The target is bacterial pantoate--beta-alanine ligase (AMP-forming).

Target sequence: MSSRNVYLSPEQRAQSTVLYRALQRAKALVESGERDARKIIAEMQQLIATASEAKIDYIEIVSTKDLQPIERLDGQVLIALAVYFGKARLIDNIILEISGAHVREIAALP

Starting nanobody, numbered sequentially along the chain: QVQLQESGGGLVQAGGSLRLSCAASGRTVSDLNMGWFRKAPGKEREFVAAINGNNGKTYYADSVKGRFAFSRDNAKNTVYLQMNSLKPEDTAVYYCVATEDGDDNLFIAKAYRYWGQGTQVTVSS

Folding the sequences together gives this model.
């Protein structure tokens, strides 16, 4: 059975929403005017730390123009993460388009 | 547990072509998301190209679209990067990268668990 589906325990399944919540927290920070990627990543890390079963693999914020890590968010950015729950590796991302004070979530790249 | 070995780098004149190869062992390339990143002196690593292991779809950085072509040969467990119309700006060490399929963050260097040692590409004017 070739499967990327590793069964989560009930506790791990309950905690797995933390990925989505971390991305929504990041979006809310950007909507409120935050542009410092380090601060945004730190807030995401703190939220994920509330999930005792979660082990962060990575959190990254990159510009979609050059796909490089970005220090101050501007233009179109990809916020991506991967988190382990036991053997299961869960991933998620969002893309935000920032135009001055306006912030819009757009469809994820591939 | 996965090992990647690049080859095919070298010195080439602007406008020329090179084909990089990356032989994988330990896992079948069709079970891996694979890609190429490059690093020029004084610059951060840069995404070049990737292939989704499950569906075979390829993705390219805007700077290389139309000039580079990523392919794989499942029988040889090898992926290739055909580089055409090379420019001095393409000069870099090129790294073959891989990770288990299912991580669709194909543009993120940290998403890739396995890295080759790199092969130098130098494009002279």
């Amino acid at each position: 059975m070739s499967s990327r589906n590793v069964y989560l325990s009930p506790e791990q399944r309950a905690q797995s929403t933390v990925l989505y919540r971390a991305l929504q927290r990041a979006k809310a920070l950007v909507e409120s005017g935050e542009r410092d990627a380090r601060k945004i990543i730190a807030e995401m890390q703190q939220l994920i730390a509330t999930a005792s079963e979660a082990k962060i693999d990575y959190i990254e914020i990159v510009s979609t123009k050059d796909l490089q890590p970005i220090e101050r968010l501007d233009g179109q950015v990809l916020i991506a993460l991967a988190v382990y729950f036991g053997k299961a590796r869960l991933i998620d991302n969002i893309i935000l388009e920032i135009s001055g004070a306006h912030v819009r979530e757009i469809a994820a790249l591939p | 547990q996965v090992q990647l070995q690049e080859s095919g780098g070298g010195l080439v004149q602007a406008g020329g072509s090179l084909r990089l190869s990356c032989a994988a062992s330990g896992r079948t390339v069709s079970d891996l998301n694979m890609g190429w990143f490059r690093k020029a002196p004084g610059k951060e690593r840069e995404f070049v190209a990737a292939i989704n292991g499950n569906n075979g779809k390829t993705y390219y950085a805007d700077s290389v679209k139309g000039r580079f072509a990523f392919s794989r040969d499942n029988a040889k467990n090898t992926v290739y990067l055909q580089m055409n119309s090379l420019k001095p700006e393409d000069t870099a060490v090129y790294y073959c990268v891989a990770t288990e399929d299912g991580d669709d963050n194909l543009f993120i260097a940290k998403a890739y668990r396995y890295w080759g040692q790199g092969t130098q590409v130098t494009v002279s004017s």

All the structures and effects on binding described here come from computer prediction, not from laboratory measurement.

What does A111M do in the binder's CDR3 loop?

Prediction: It is expected to hurt. Ala111 rests against target Tyr58, with its backbone hydrogen-bonded to target Arg89. With methionine, the nanobody has no reliable placement, perhaps because a long side chain cannot fit so close to the target.

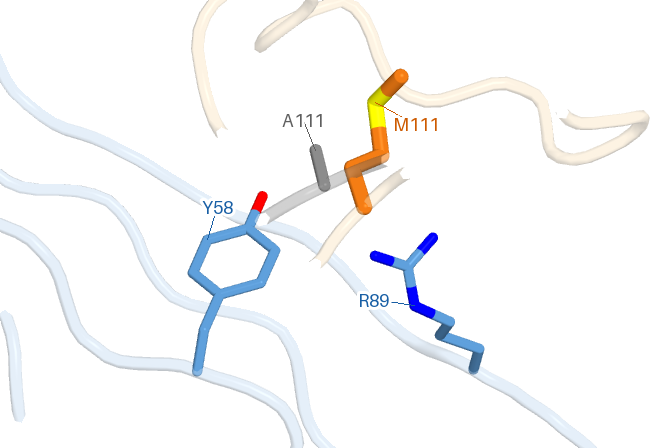
A111M beside target Tyr58 and Arg89, with the old side chain gray, the new one orange and target residues blue. These views use one predicted model apiece and draw its polar contacts as dashes; the discussion ignores those that don't recur across predictions.

How does D101S, also in CDR3, compare with the starting design?

Prediction: Predicted affinity is essentially unchanged. Asp101 only grazes target Arg4, and serine makes no lasting contact, so there seems little to lose. Binder Asp104 gains bonds to target Tyr58 and Arg89 without an overall benefit. The starting design remains the parent, the best so far on which each variant is built.

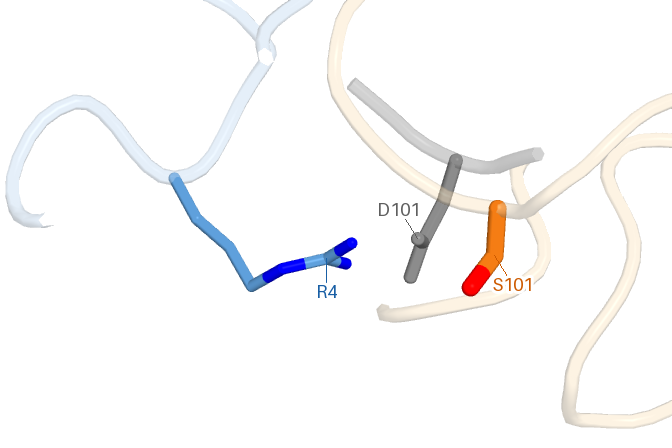
D101S with target Arg4.

What about D104S, further along the loop?

Prediction: It is predicted to be tolerated, with no clear gain, and is not kept. Aspartate brushes target Ile91, whereas serine hydrogen-bonds to target Asn93. That bond may be offset elsewhere, as binder Arg45 loses its backbone bond to target Gln68 and binder Lys110 stops packing against target Glu60.

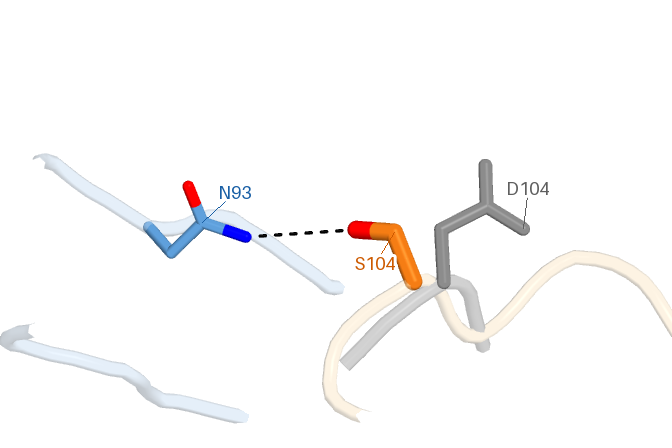
D104S with target Asn93.

What happens with K110Y in CDR3?

Prediction: The variant is predicted to bind more weakly. Lys110 lies along target Tyr58 and forms a salt bridge with target Glu60. Tyrosine leaves the complex without a dependable pose, plausibly because it offers this acidic region no positive charge.

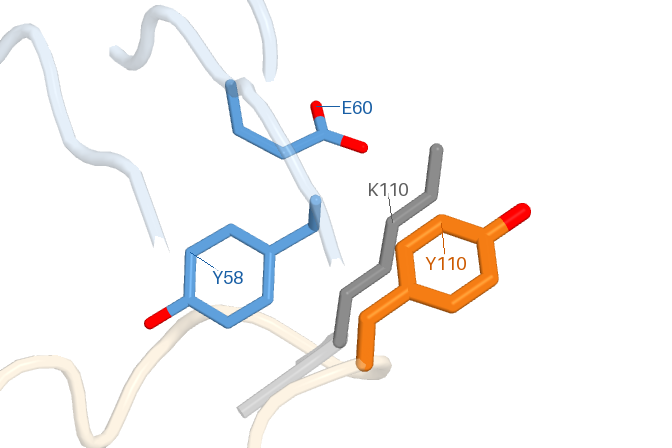
K110Y with target Tyr58 and Glu60.

How does the CDR3 substitution N105H fare?

Prediction: It is expected to help, and this variant becomes the parent. Asn105 hydrogen-bonds to target Tyr58 and Asn93 and touches Ala80. Histidine keeps those bonds and nestles against target Leu78, Ala80 and Asn93. Its ring probably fills this partly hydrophobic site better while still satisfying the polar groups. Other contacts shift too, with binder Phe47 and Asp62 reaching target Gln68 and Asp66, respectively.

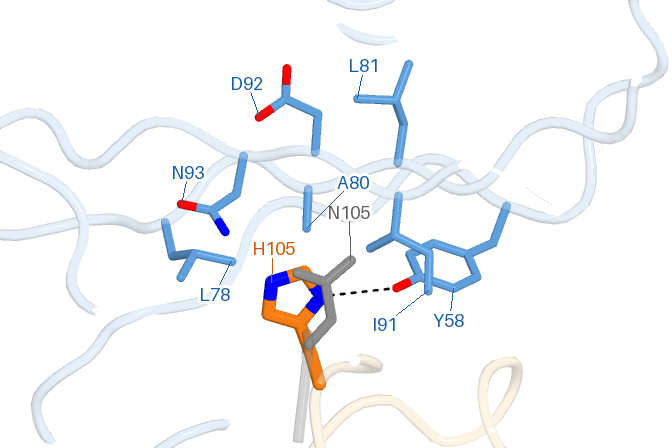
N105H among target Tyr58, Leu78, Ala80 and Asn93.

What is the effect of F107L, in the middle of CDR3?

Prediction: Predicted binding is much weaker. Phe107 covers a hydrophobic patch formed by target Val62, Leu67 and Leu78. Leucine is also nonpolar, yet no convincing complex forms, suggesting that the patch needs the size and flat shape of the phenyl ring.

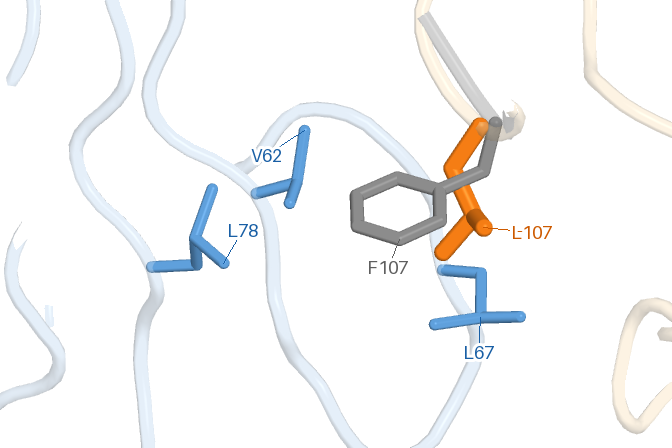
F107L with target Val62, Leu67 and Leu78.

What if CDR3 takes D104Y/H105N/K110D together?

Prediction: The combination is predicted to be severely damaging, and the binding pose becomes uncertain. In this parent, Asp104 bonds to target Tyr58 and Arg89, His105 occupies the site by target Asn93, and Lys110 leans on target Tyr58. The variant removes a salt bridge, undoes the histidine gain and puts an acid near an acidic surface. Any of these could contribute.

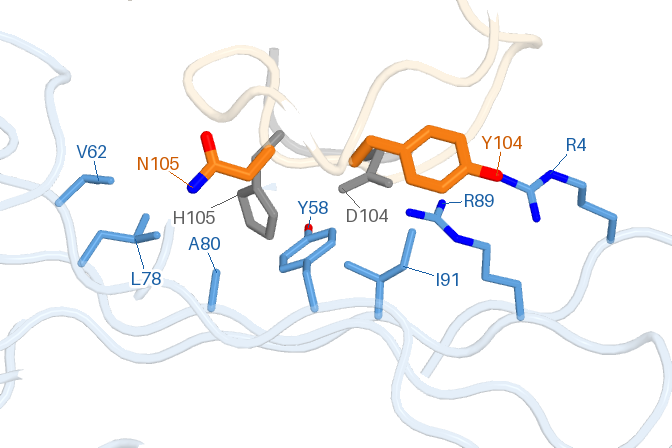
H105N and D104Y with target Tyr58, Ala80, Arg89 and Ile91.

Where does D101G/F107W/K110Y leave the design?

Prediction: Predicted affinity decreases sharply. Trp107 retains the phenylalanine's contacts and adds target Leu109, while Tyr110 touches target Tyr58 and Glu60. However, Gly101 gives up the aspartate's salt bridges to target Arg4 and Arg89, and binder His105 loses its hydrogen bond to target Tyr58. Extra aromatic contact apparently cannot make up for the polar losses, though no single substitution can be blamed.

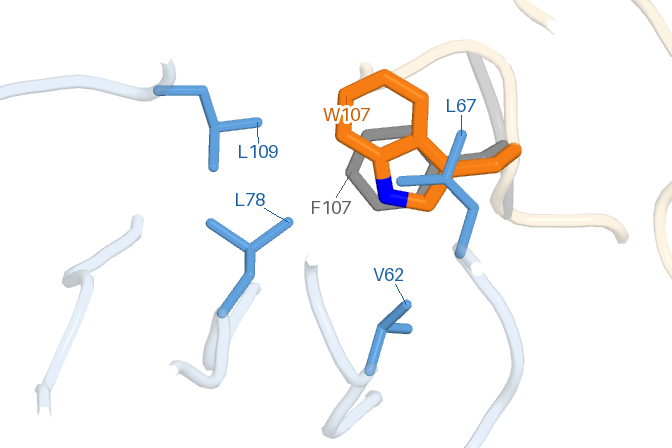
F107W with target Val62, Leu67, Leu78 and Leu109.

How does CDR3 respond to D101K/D103R/I108N?

Prediction: This variant is expected to bind far more weakly, with no settled placement. Lys101 puts positive charge where aspartate paired with target arginines, and Arg103 reverses another charge, at a position with only faint contacts. Asn108 replaces the nonpolar isoleucine lying against target Tyr58 and Glu60. Repulsion and lost packing are both plausible causes.

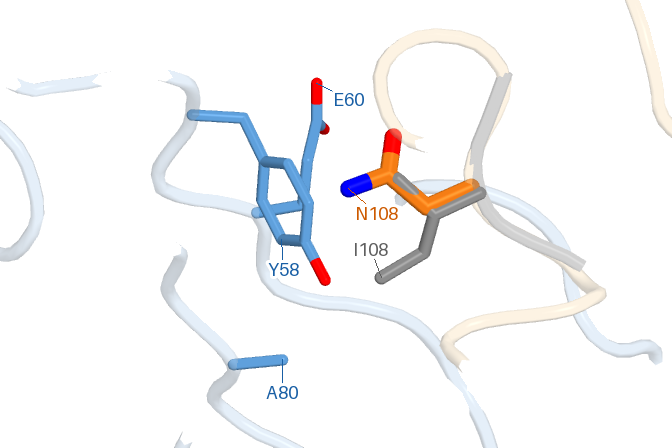
I108N with target Tyr58, Glu60 and Ala80.

What follows from D101E/F107K/I108F?

Prediction: These substitutions are expected to hurt badly, and the model cannot dock the variant with confidence. Glu101 preserves the charge that paired with target arginines. Lys107, however, brings a charge to the hydrophobic patch around target Leu67, and Phe108 may crowd target Tyr58. Their separate effects are unknown.

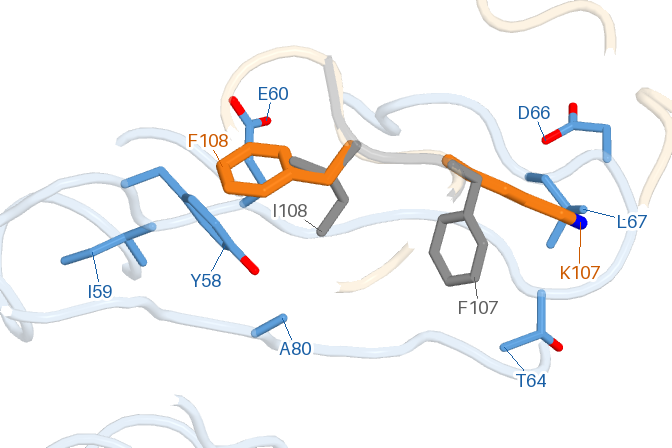
I108F and F107K with target Tyr58, Glu60, Leu67 and Ala80.

And D101T/F107I/I108T, at the same positions?

Prediction: Predicted binding is again much weaker, without a trustworthy pose. Thr101 cannot form salt bridges, Ile107 lacks the ring that covered target Val62, Leu67 and Leu78, and Thr108 offers target Tyr58 less nonpolar surface. Together they probably leave the interface underfilled.

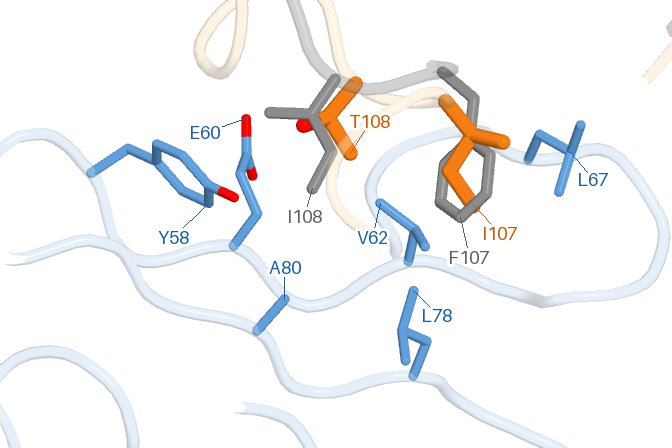
F107I and I108T with target Tyr58, Glu60, Val62 and Leu67.

What does K110R do in CDR3?

Prediction: Predicted affinity increases, and the substitution is carried forward. In this parent, Lys110 merely rests on target Tyr58. Arginine keeps that contact and adds a salt bridge to target Asp57 and a hydrogen bond to its backbone. The longer reach and multiple donors of arginine likely make this possible. Binder Asp103 also takes over from Asp104 in bonding to target Tyr58, and pairs with target Arg89.

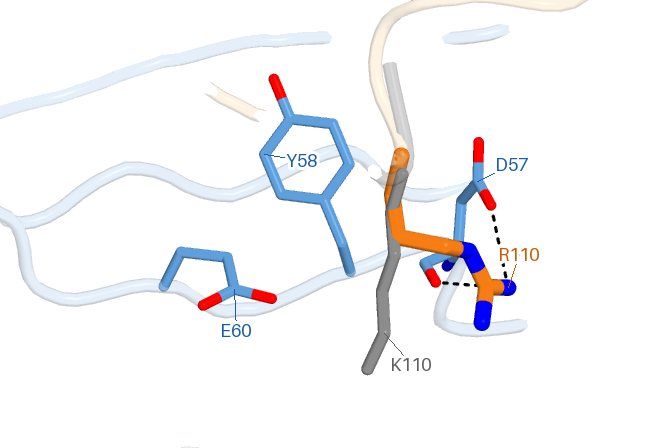
K110R with target Asp57, Tyr58 and Glu60.

How does Y59H, in CDR2, affect binding?

Prediction: The variant is predicted to bind more weakly. Tyr59 only skims target Leu67, and histidine makes no stable contact. Binder Asp103 also loses its bonds to target Tyr58 and Arg89, so the effect may be indirect, through a shift in how the nanobody sits.

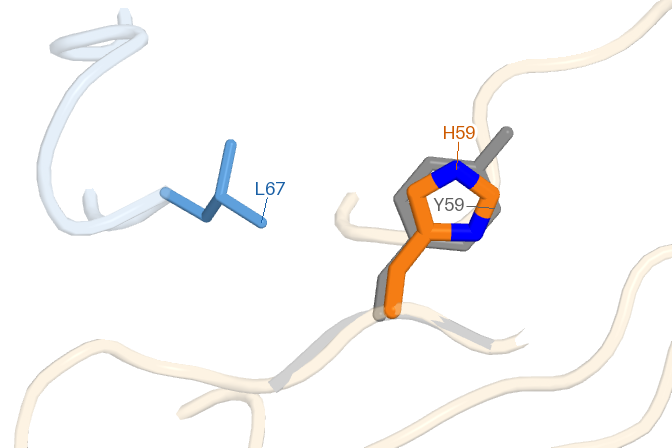
Y59H with target Leu67.

What about N55G, also in CDR2?

Prediction: It is expected to hurt. Neither asparagine nor glycine holds a contact with the target. Binder Asp103 again loses its bonds, while binder Lys57 gains one to the backbone of target Pro110 and binder His105 packs more widely. These mixed changes do not clearly explain the result.

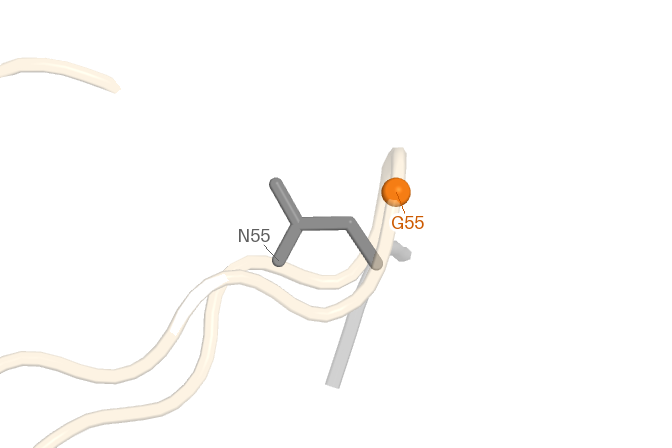
N55G, with no target residue near enough to be drawn.

What happens when N52R/N55G/D103G alters CDR2 and CDR3 together?

Prediction: The set is predicted to be advantageous and gives the new parent. Arg52 lightly touches target Leu109, which asparagine did not, and Gly55 remains without contact. Gly103 surrenders the aspartate's bonds to target Tyr58 and Arg89, so those are evidently dispensable. Meanwhile, binder Asp104 meets target Leu109, and binder His105 settles against target Tyr58 and Ile91. Glycine may let CDR3 seat itself better, but the credit belongs to the combination, especially as N55G alone is predicted to hurt.

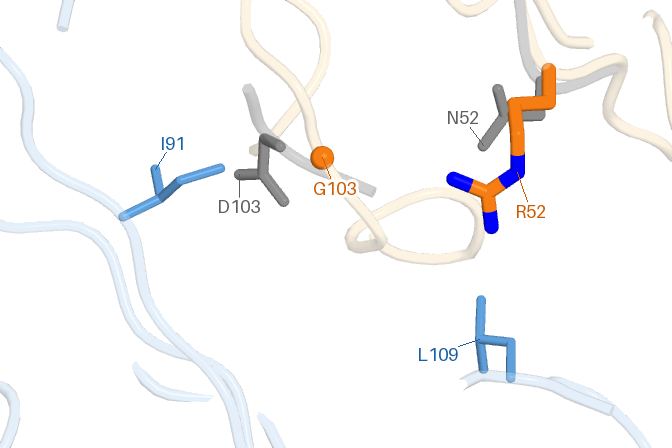
D103G and N52R with target Ile91 and Leu109.

How does T99S/H105E/R110Y fare in CDR3?

Prediction: Predicted affinity falls steeply. Position 99 has no lasting target contact with either residue. His105 bonds to target Tyr58, Asn93 and the Asp92 backbone amid close packing, whereas Glu105 touches only target Leu78. Tyr110 still lies against target Tyr58 but loses the bonds to target Asp57, and the backbones of binder positions 110 and 111 release target Arg89. Disrupting both anchors probably accounts for the drop.

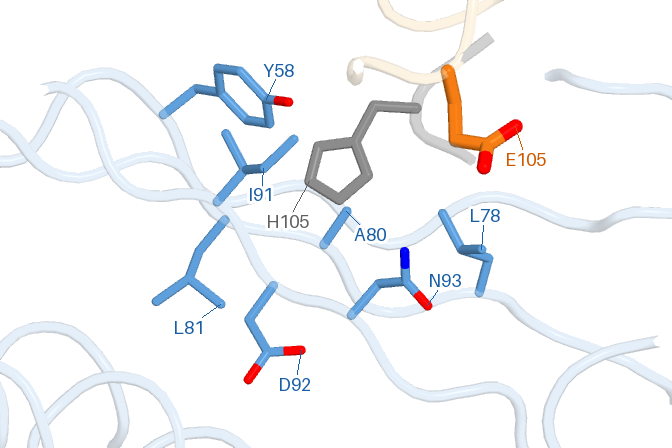
H105E among target Tyr58, Leu78, Asp92 and Asn93.

What does I108Y do on its own in CDR3?

Prediction: It is predicted to be highly damaging. Ile108 fits against target Tyr58 and Glu60, and with tyrosine no credible pose is found. The space seems shaped for a compact, branched hydrocarbon and unable to take a large ring.

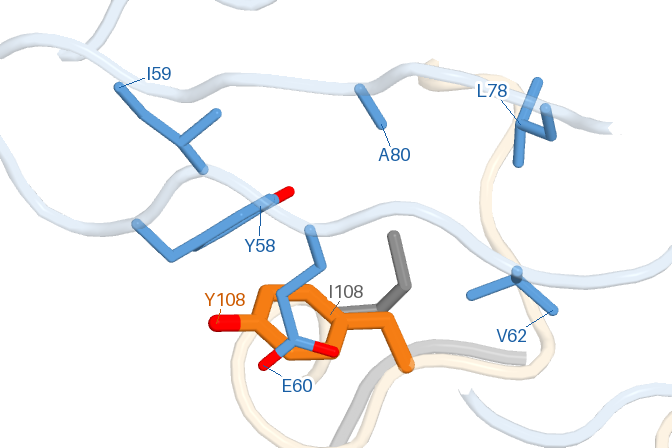
I108Y with target Tyr58, Glu60, Val62 and Ala80.

What comes of R52S/Y59F/R113I, spanning CDR2 and CDR3?

Prediction: Predicted binding is weaker. Arg52 grazes target Leu109, Tyr59 grazes target Leu67, Leu109 and Pro110, and Arg113 grazes target Arg89. None of the replacements maintains a contact, and binder Arg110 loses its salt bridge to target Asp57. These peripheral residues may collectively help position the central ones.

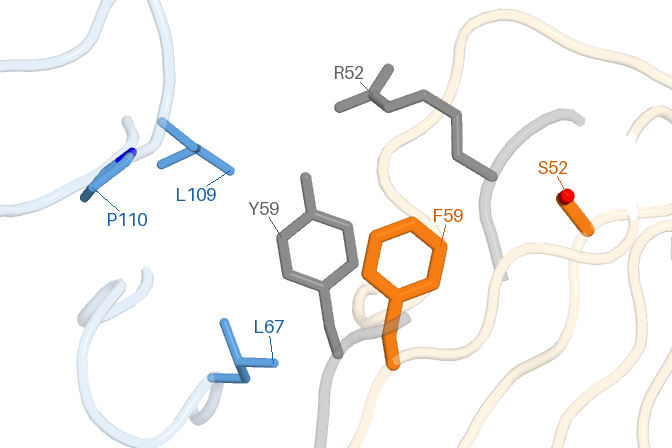
Y59F and R52S with target Leu67, Leu109 and Pro110.

The best design overall carries N52R/N55G/D103G/N105H/K110R. It has a confidently modelled interface and is predicted to bind much more tightly than the starting nanobody.

Final sequence: QVQLQESGGGLVQAGGSLRLSCAASGRTVSDLNMGWFRKAPGKEREFVAAIRGNGGKTYYADSVKGRFAFSRDNAKNTVYLQMNSLKPEDTAVYYCVATEDGGDHLFIARAYRYWGQGTQVTVSS

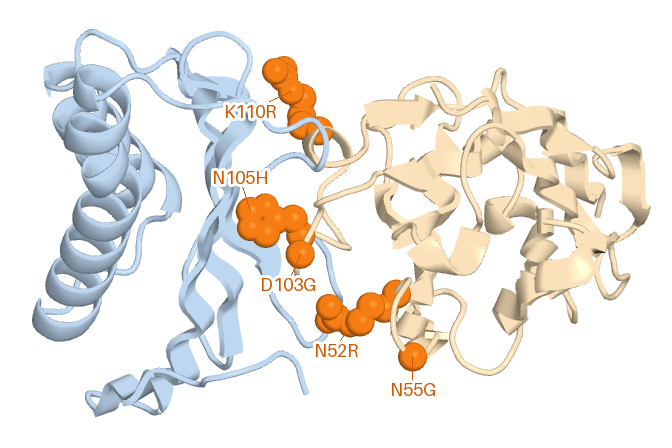
The whole final complex, with the target pale blue, the binder pale orange and side chains that differ from the start shown as orange spheres.

The predictions favor a binder whose CDR3 closely fits the target strands around Tyr58. Position 105 does best with histidine, which combines packing with hydrogen bonds to target Tyr58 and Asn93. Position 107 favors phenylalanine over target Val62 and Leu67, and position 108 favors isoleucine against target Tyr58 and Glu60. Arginine at 110 reaches target Asp57, while a small alanine at 111 sits close, with its backbone bonded to target Arg89. At the rim, binder Phe47, Lys57 and Asp62 add contacts, Tyr59 is worth keeping, and Arg52, Gly55 and Gly103 are favored as a set.

The predictions argue against extra bulk at 108 or 111, replacing the ring at 107 with an aliphatic chain, and removing the positive charge at 110. Acids at 105 or 110 and polar residues at 107 or 108 also look unfavorable, although they appear only in combinations.